Mutating a nanobody against a Leifsonia EF-Tu/EF1A C-terminal domain protein

Target, a Leifsonia protein containing a translation elongation factor EF-Tu/EF1A C-terminal domain: MRVQSIRATVRLLPGGRRSPVSLDRGYRPHLVVTDGDPLGVVIRGVGRARLEPGGDEVEVLVELPYDIDYGALVPGATFSVREGPNVIGTGIVLRRRPSER

Starting nanobody (VHH, 116 residues): QVQLVESGGGLVQPGGRLRLSCAASGFTSTFRLFQWYRQSPGTERELVAAIVSSSGSTDYGDSVKGRFTISRDNAKTTVYLEMNSLKPEDTATYYCSASNTAGRYWGRGTQVTVSS

Predicted starting complex, target first:
Amino acid sequence: MRVQSIRATVRLLPGGRRSPVSLDRGYRPHLVVTDGDPLGVVIRGVGRARLEPGGDEVEVLVELPYDIDYGALVPGATFSVREGPNVIGTGIVLRRRPSER
Amino acid sequence: QVQLVESGGGLVQPGGRLRLSCAASGFTSTFRLFQWYRQSPGTERELVAAIVSSSGSTDYGDSVKGRFTISRDNAKTTVYLEMNSLKPEDTATYYCSASNTAGRYWGRGTQVTVSS
Repeated sequence: MRVQSIRATVRLLPGGRRSPVSLDRGYRPHLVVTDGDPLGVVIRGVGRARLEPGGDEVEVLVELPYDIDYGALVPGATFSVREGPNVIGTGIVLRRRPSER
Repeated sequence: QVQLVESGGGLVQPGGRLRLSCAASGFTSTFRLFQWYRQSPGTERELVAAIVSSSGSTDYGDSVKGRFTISRDNAKTTVYLEMNSLKPEDTATYYCSASNTAGRYWGRGTQVTVSS
């Protein structure tokens, strides 16, 4: 069993969270592609260590660690970022990465 | 209005070369991902190549790796697909795609036919 990942851009909405998100130890929201189930993921930085509410888009590495169907996260797909019931961001899948060690 | 127009398709012999162009207009600075897809009759649309706007990172379908190259011009209004060592199985309609947070946009396609 191999952990798959994707590259994506993510931006936090200005009214979604009160505080920035640290990516240092992995951020664990859900991603929702339109009409899809919430997909648990781990988001890590690719250079930037934080996501700021209302800030610029940040390119991130999204790990897909759980035994669920991530098939909706294809390149070009747009998604919302959720913490529980709250939509706090948006993003786009840029590419899927081959499984690596 | 977002508009994508492909060009550069045509008839070419096996082993030949073609360069496809995709001219993008309308809010082009908002696009984060550009892609080339292809489709032959009776098959599903297949990813050929992709380029990320911010980093310039590229990705390719397995069947075209080492033969095709995706790129963008410095003005970032045109996306290219350089196709080398063309094979009969590369025969397809090639579509340009661009994506932003509002959605994914498609061109009308350009035909590439590889035949001797």

The target site was mostly strand, comprising Arg7, Thr9, Arg11, Glu59, Gly76, Thr78 and the stretch from Thr90 to Arg95, plus Glu57 and Pro75 in loops. Numbering is sequential along each chain, not by an antibody scheme. Nothing was measured in the lab: all structures and outcomes here were computed. The starting nanobody, which had no reliably predicted pose, served as the first running best.

1. S99Y/R104Y, in CDR3, underperformed the starting design in silico. It added two aromatic rings and removed a positive charge, but the placement stayed too uncertain for contacts to explain the result.

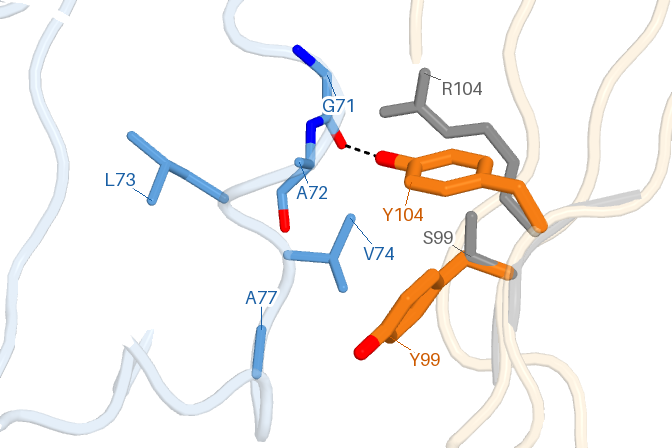
S99Y/R104Y near target Leu73 and Val74, with the old binder laid onto the new pose, old side chains in gray, new ones in orange and target residues in blue. In every panel, a dashed line is a polar contact in that particular model; a bond that most other predictions lack is treated as absent in the text.

2. With R104Y alone, the modelled interface deteriorated. Tyrosine here was thus unfavorable by itself, though there was still no dependable pose to show why.

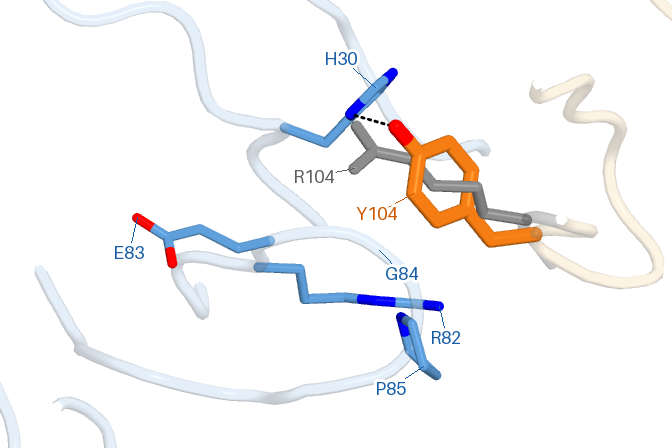
R104Y near target His30, Arg82 and Glu83, with the old binder laid onto the new pose.

3. R32N/N100R underperformed in silico. It effectively moved a positive charge from CDR1 to CDR3 without settling the pose, and the two mutations' effects could not be separated.

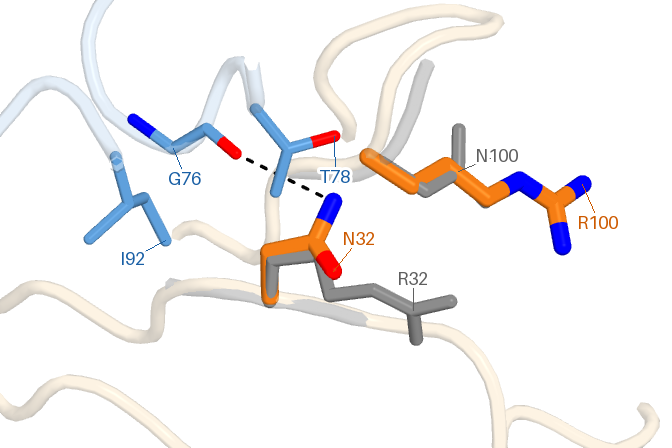
R32N/N100R near target Gly76, Thr78 and Ile92, with the old binder laid onto the new pose.

4. S54T, in CDR2, left the modelled interface about the same. Threonine kept the hydroxyl and added a methyl, but the placement remained uncertain and the starting design stayed the running best.

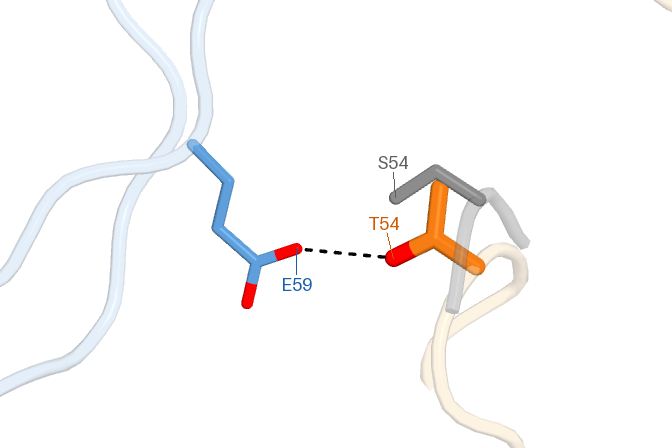
S54T shown with target Glu59.

5. T101I/R104K, in CDR3, improved the modelled interface and became the running best. A credible pose emerged, with binder Ile101 resting against target Glu57, Thr90 and Gly91, while Lys104 only grazed target Pro75 and Gly76. A hydrophobic side chain plausibly suited the flat patch around the glycine, although neither mutation was tested alone.

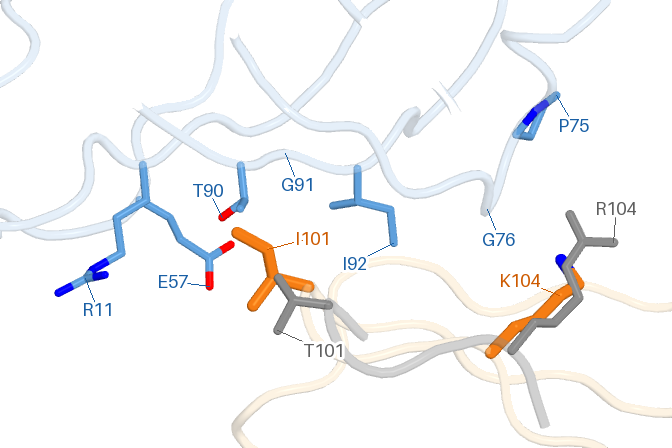
T101I/R104K with target Glu57, Pro75, Gly76, Thr90 and Gly91.

6. Under I101V/G103D, both in CDR3, the modelled interface deteriorated sharply. No reliable pose remained. Valine shortened the side chain that had covered target Thr90 and Gly91, and aspartate put a charge where glycine had brushed target Thr78. Either could have been responsible.

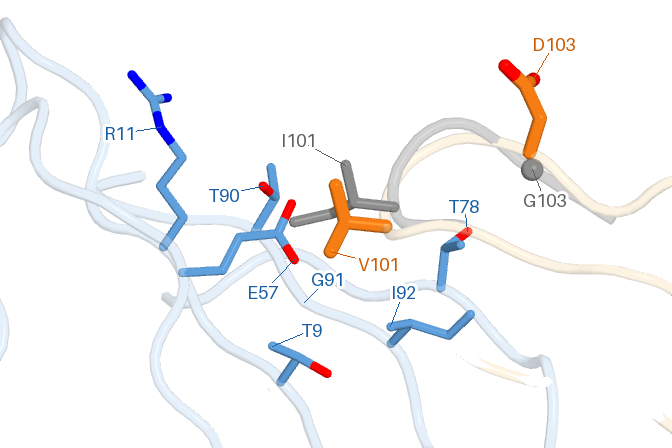
I101V/G103D with target Glu57, Thr78, Thr90 and Gly91.

7. R32M, in CDR1, underperformed the running best by a wide margin in silico. Binder Arg32 had formed a salt bridge with target Glu57, and with methionine the pose became uncertain. Methionine is long but neutral, so losing that charge pair probably contributed.

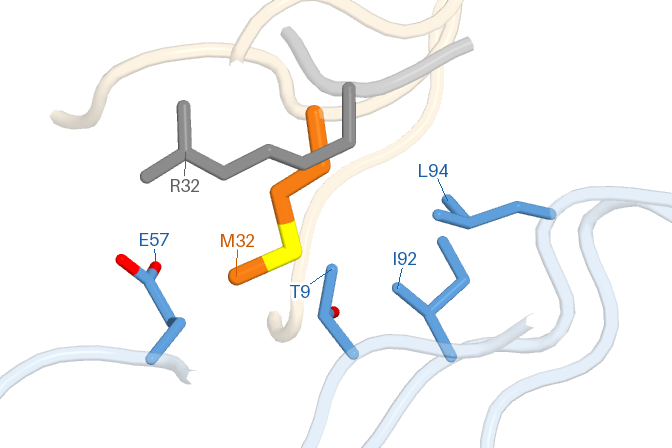
R32M with target Thr9, Glu57, Ile92 and Leu94.

8. V52I, in CDR2, outperformed the running best in silico and replaced it. Valine had leaned on target Leu94, and isoleucine reached both Leu94 and Arg95. Binder Ser57 also gained a hydrogen bond to target Arg95, and binder Ser99 one to the backbone of target Gly76. The extra carbon likely improved the fit against the leucine.

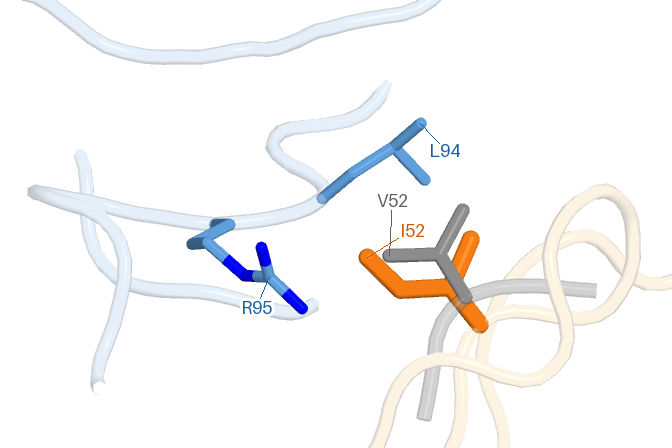
V52I with target Leu94 and Arg95.

9. With S55D, in CDR2, the modelled interface improved, and the mutation was carried forward. Serine had made no lasting contact, whereas aspartate formed a salt bridge with target Arg7. Hydrogen bonds appeared from binder Ser57 to target Arg7 and from the binder's Thr58 backbone to target Arg95. These gains apparently outweighed losing Ser99's hydrogen bond and binder Arg32's packing against target Ile92.

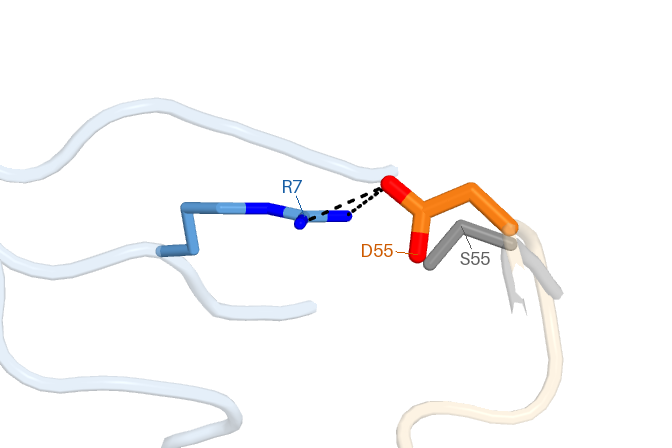
S55D with target Arg7.

10. S53T/S57D, in CDR2, outperformed the running best in silico, and both mutations were kept. Binder position 53 had no persistent contact before or after. Binder Asp57 replaced serine's hydrogen bond to target Arg7 with salt bridges to both Arg7 and Arg95, making it the likelier contributor, though it was not isolated. Binder Arg32 lost its packing against target Thr9, as did Ile52 against target Arg95.

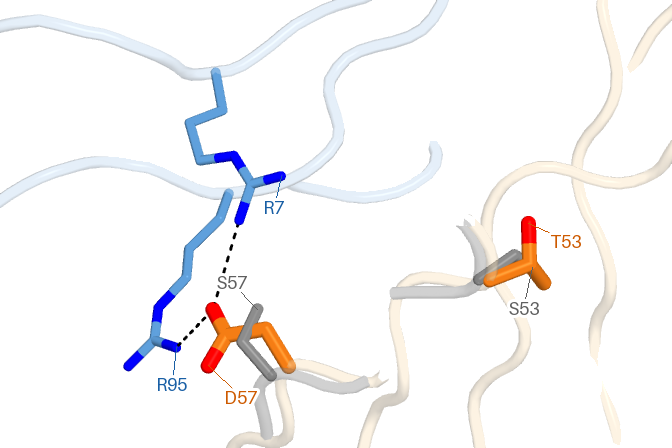
S53T/S57D with target Arg7 and Arg95.

11. R32K, in CDR1, underperformed in silico. Lysine kept the salt bridge with target Glu57 but lay against target Thr9 instead of packing along the glutamate. Positive charge alone was apparently insufficient, perhaps because arginine's broad, flat guanidinium group fitted Glu57 better.

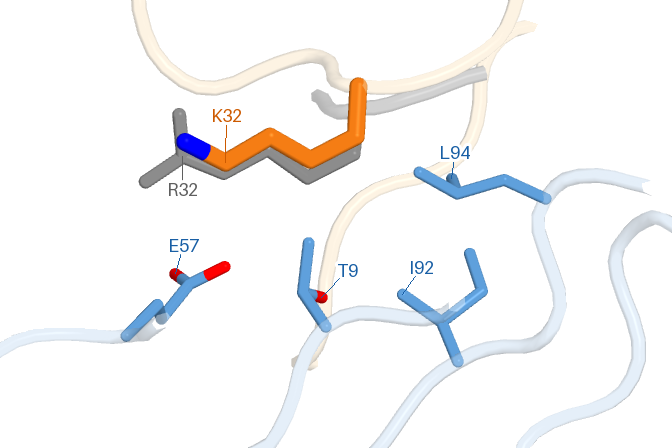
R32K with target Thr9, Glu57, Ile92 and Leu94.

12. D55R, in CDR2, made the modelled interface deteriorate severely. The salt bridge with target Arg7 gave way to two positive charges close together. Binder Arg55 did pair with target Glu59, but target Arg95 lost its hydrogen bond to the binder's Thr58 backbone and both its packing and salt bridge with binder Asp59. Repulsion probably unsettled the whole loop.

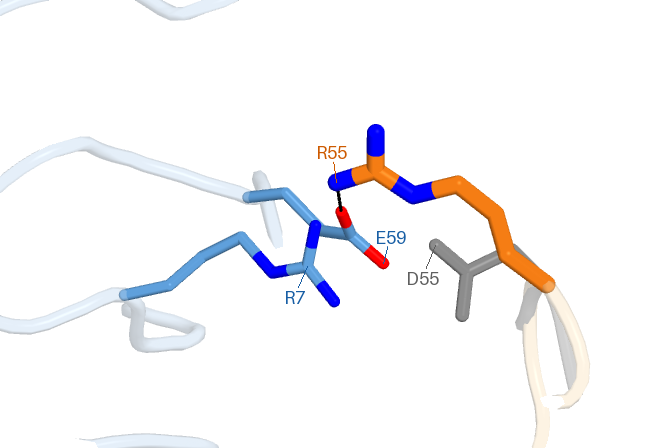
D55R with target Arg7 and Glu59.

13. L33E, in CDR1, underperformed heavily in silico. Leucine had sat against target Pro75, and with glutamate the complex could no longer be modelled with confidence. A proline ring offers a largely nonpolar surface, likely a poor partner for a carboxylate.

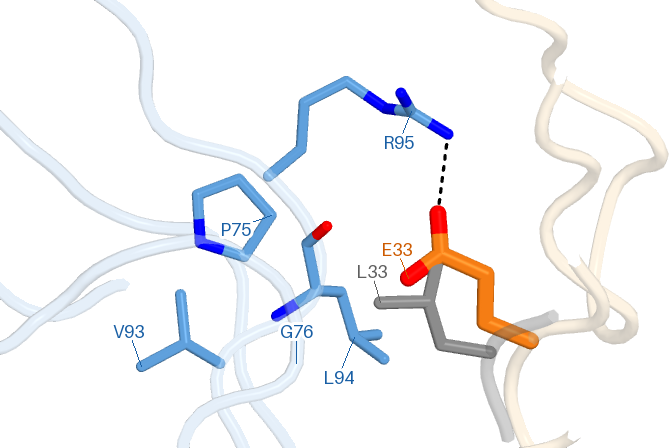
L33E with target Pro75, Gly76, Val93, Leu94 and Arg95.

14. With R32H/D59Y, in CDR1 and CDR2, the modelled interface deteriorated. Binder His32 packed against target Thr9 and offered target Glu57 a hydrogen bond in place of a salt bridge. Binder Tyr59 gave up aspartate's salt bridge with target Arg95, lying against target Pro75 and Arg95 and hydrogen bonding to the Leu94 backbone. Binder Ile101 reached target Val10, but binder Leu33 and Gln35 lost their hold on Pro75. The new contacts seemingly could not make up for these losses, though neither mutation can be singled out.

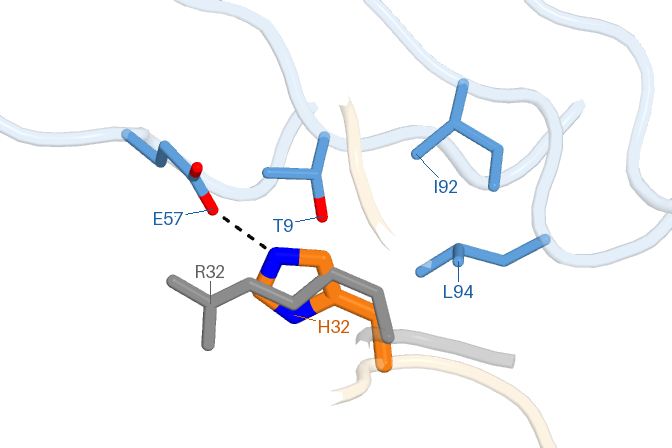
R32H with target Thr9, Glu57, Ile92 and Leu94.

15. I52D, in CDR2, greatly underperformed the running best in silico. Aspartate gained a salt bridge with target Arg95 but abandoned the packing against target Leu94. Binder Arg32 and Leu33 moved against that leucine, Arg32 switched its salt bridge from target Glu57 to target Glu59, and binder Gln35 lost its hydrogen bond to the target's Pro75 backbone. Nonpolar contact here appeared to matter more than another charge pair.

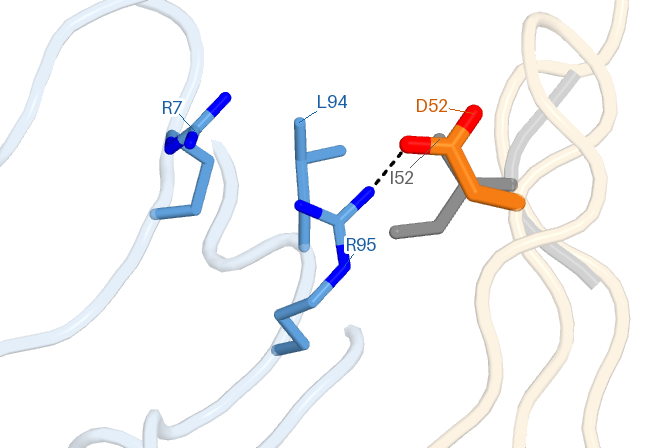
I52D with target Arg7, Leu94 and Arg95.

16. R32E/L33N, in CDR1, caused a large deterioration of the modelled interface. Binder Glu32 packed against target Ile92 and Leu94 but faced the like charge of target Glu57. Binder Asn33 traded target Pro75 for contact with Gly76 and a hydrogen bond to the Val93 backbone. Elsewhere, binder Asp55 switched from target Arg7 to Arg95, and binder Gln35 and Ser54 lost their hydrogen bonds. Both positions had already proved sensitive, so either mutation could have driven the rearrangement.

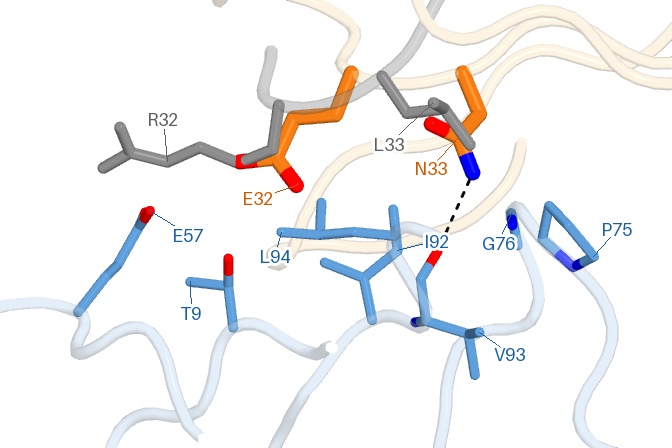
R32E/L33N with target Glu57, Pro75, Gly76, Ile92, Val93 and Leu94.

17. G103H, in CDR3, performed about level with the running best in silico and was not kept. Like glycine, histidine only skimmed target Thr78. Binder Ile101 gained packing against target Thr9 and Val10, while binder Arg32 lost its packing against target Glu57. Position 103 seemed peripheral enough to accept a larger side chain.

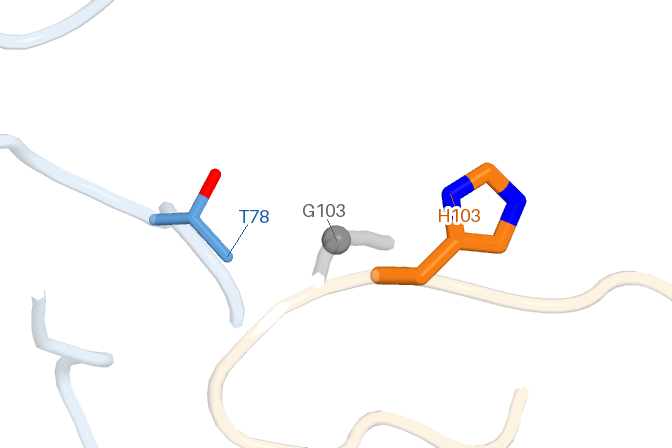
G103H with target Thr78.

The best design overall was candidate 10, carrying V52I/S53T/S55D/S57D/T101I/R104K. It far outperformed the starting nanobody in silico and had a confidently predicted interface.

Final sequence: QVQLVESGGGLVQPGGRLRLSCAASGFTSTFRLFQWYRQSPGTERELVAAIITSDGDTDYGDSVKGRFTISRDNAKTTVYLEMNSLKPEDTATYYCSASNIAGKYWGRGTQVTVSS

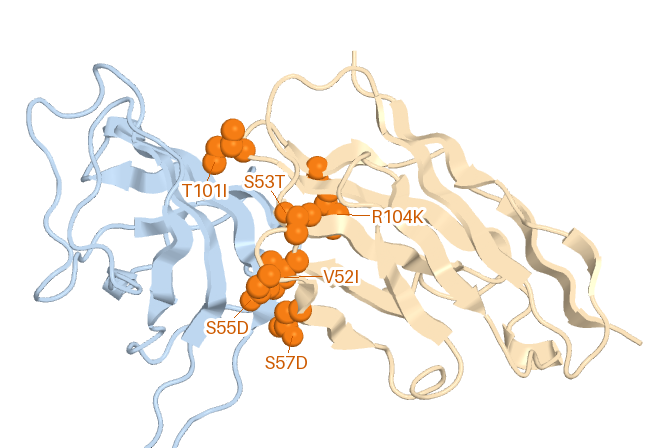
The final complex, with the target in pale blue, the binder in pale orange and side chains that differ from the start as orange spheres.

For this target, the predictions favored an acidic CDR2 facing target Arg7 and Arg95: binder Asp55 paired with the first, Asp59 with the second and Asp57 with both. They favored arginine at binder position 32, opposite target Glu57, where even lysine fell short. They also favored three aliphatic contacts: binder Leu33 on target Pro75, Ile52 on target Leu94, and Ile101 across target Arg11, Glu57, Thr90 and Gly91. Hydrogen bonds completed the modelled interface, from binder Gln35 to the target's Pro75 backbone, binder Ser54 to target Glu59, and the binder's Thr58 backbone to target Arg95.

The predictions disfavored placing like charges beside target Arg7 or Glu57, and putting acids at binder positions 33 or 52. A new salt bridge was a poor trade when it came at the cost of nonpolar packing or the surrounding contacts.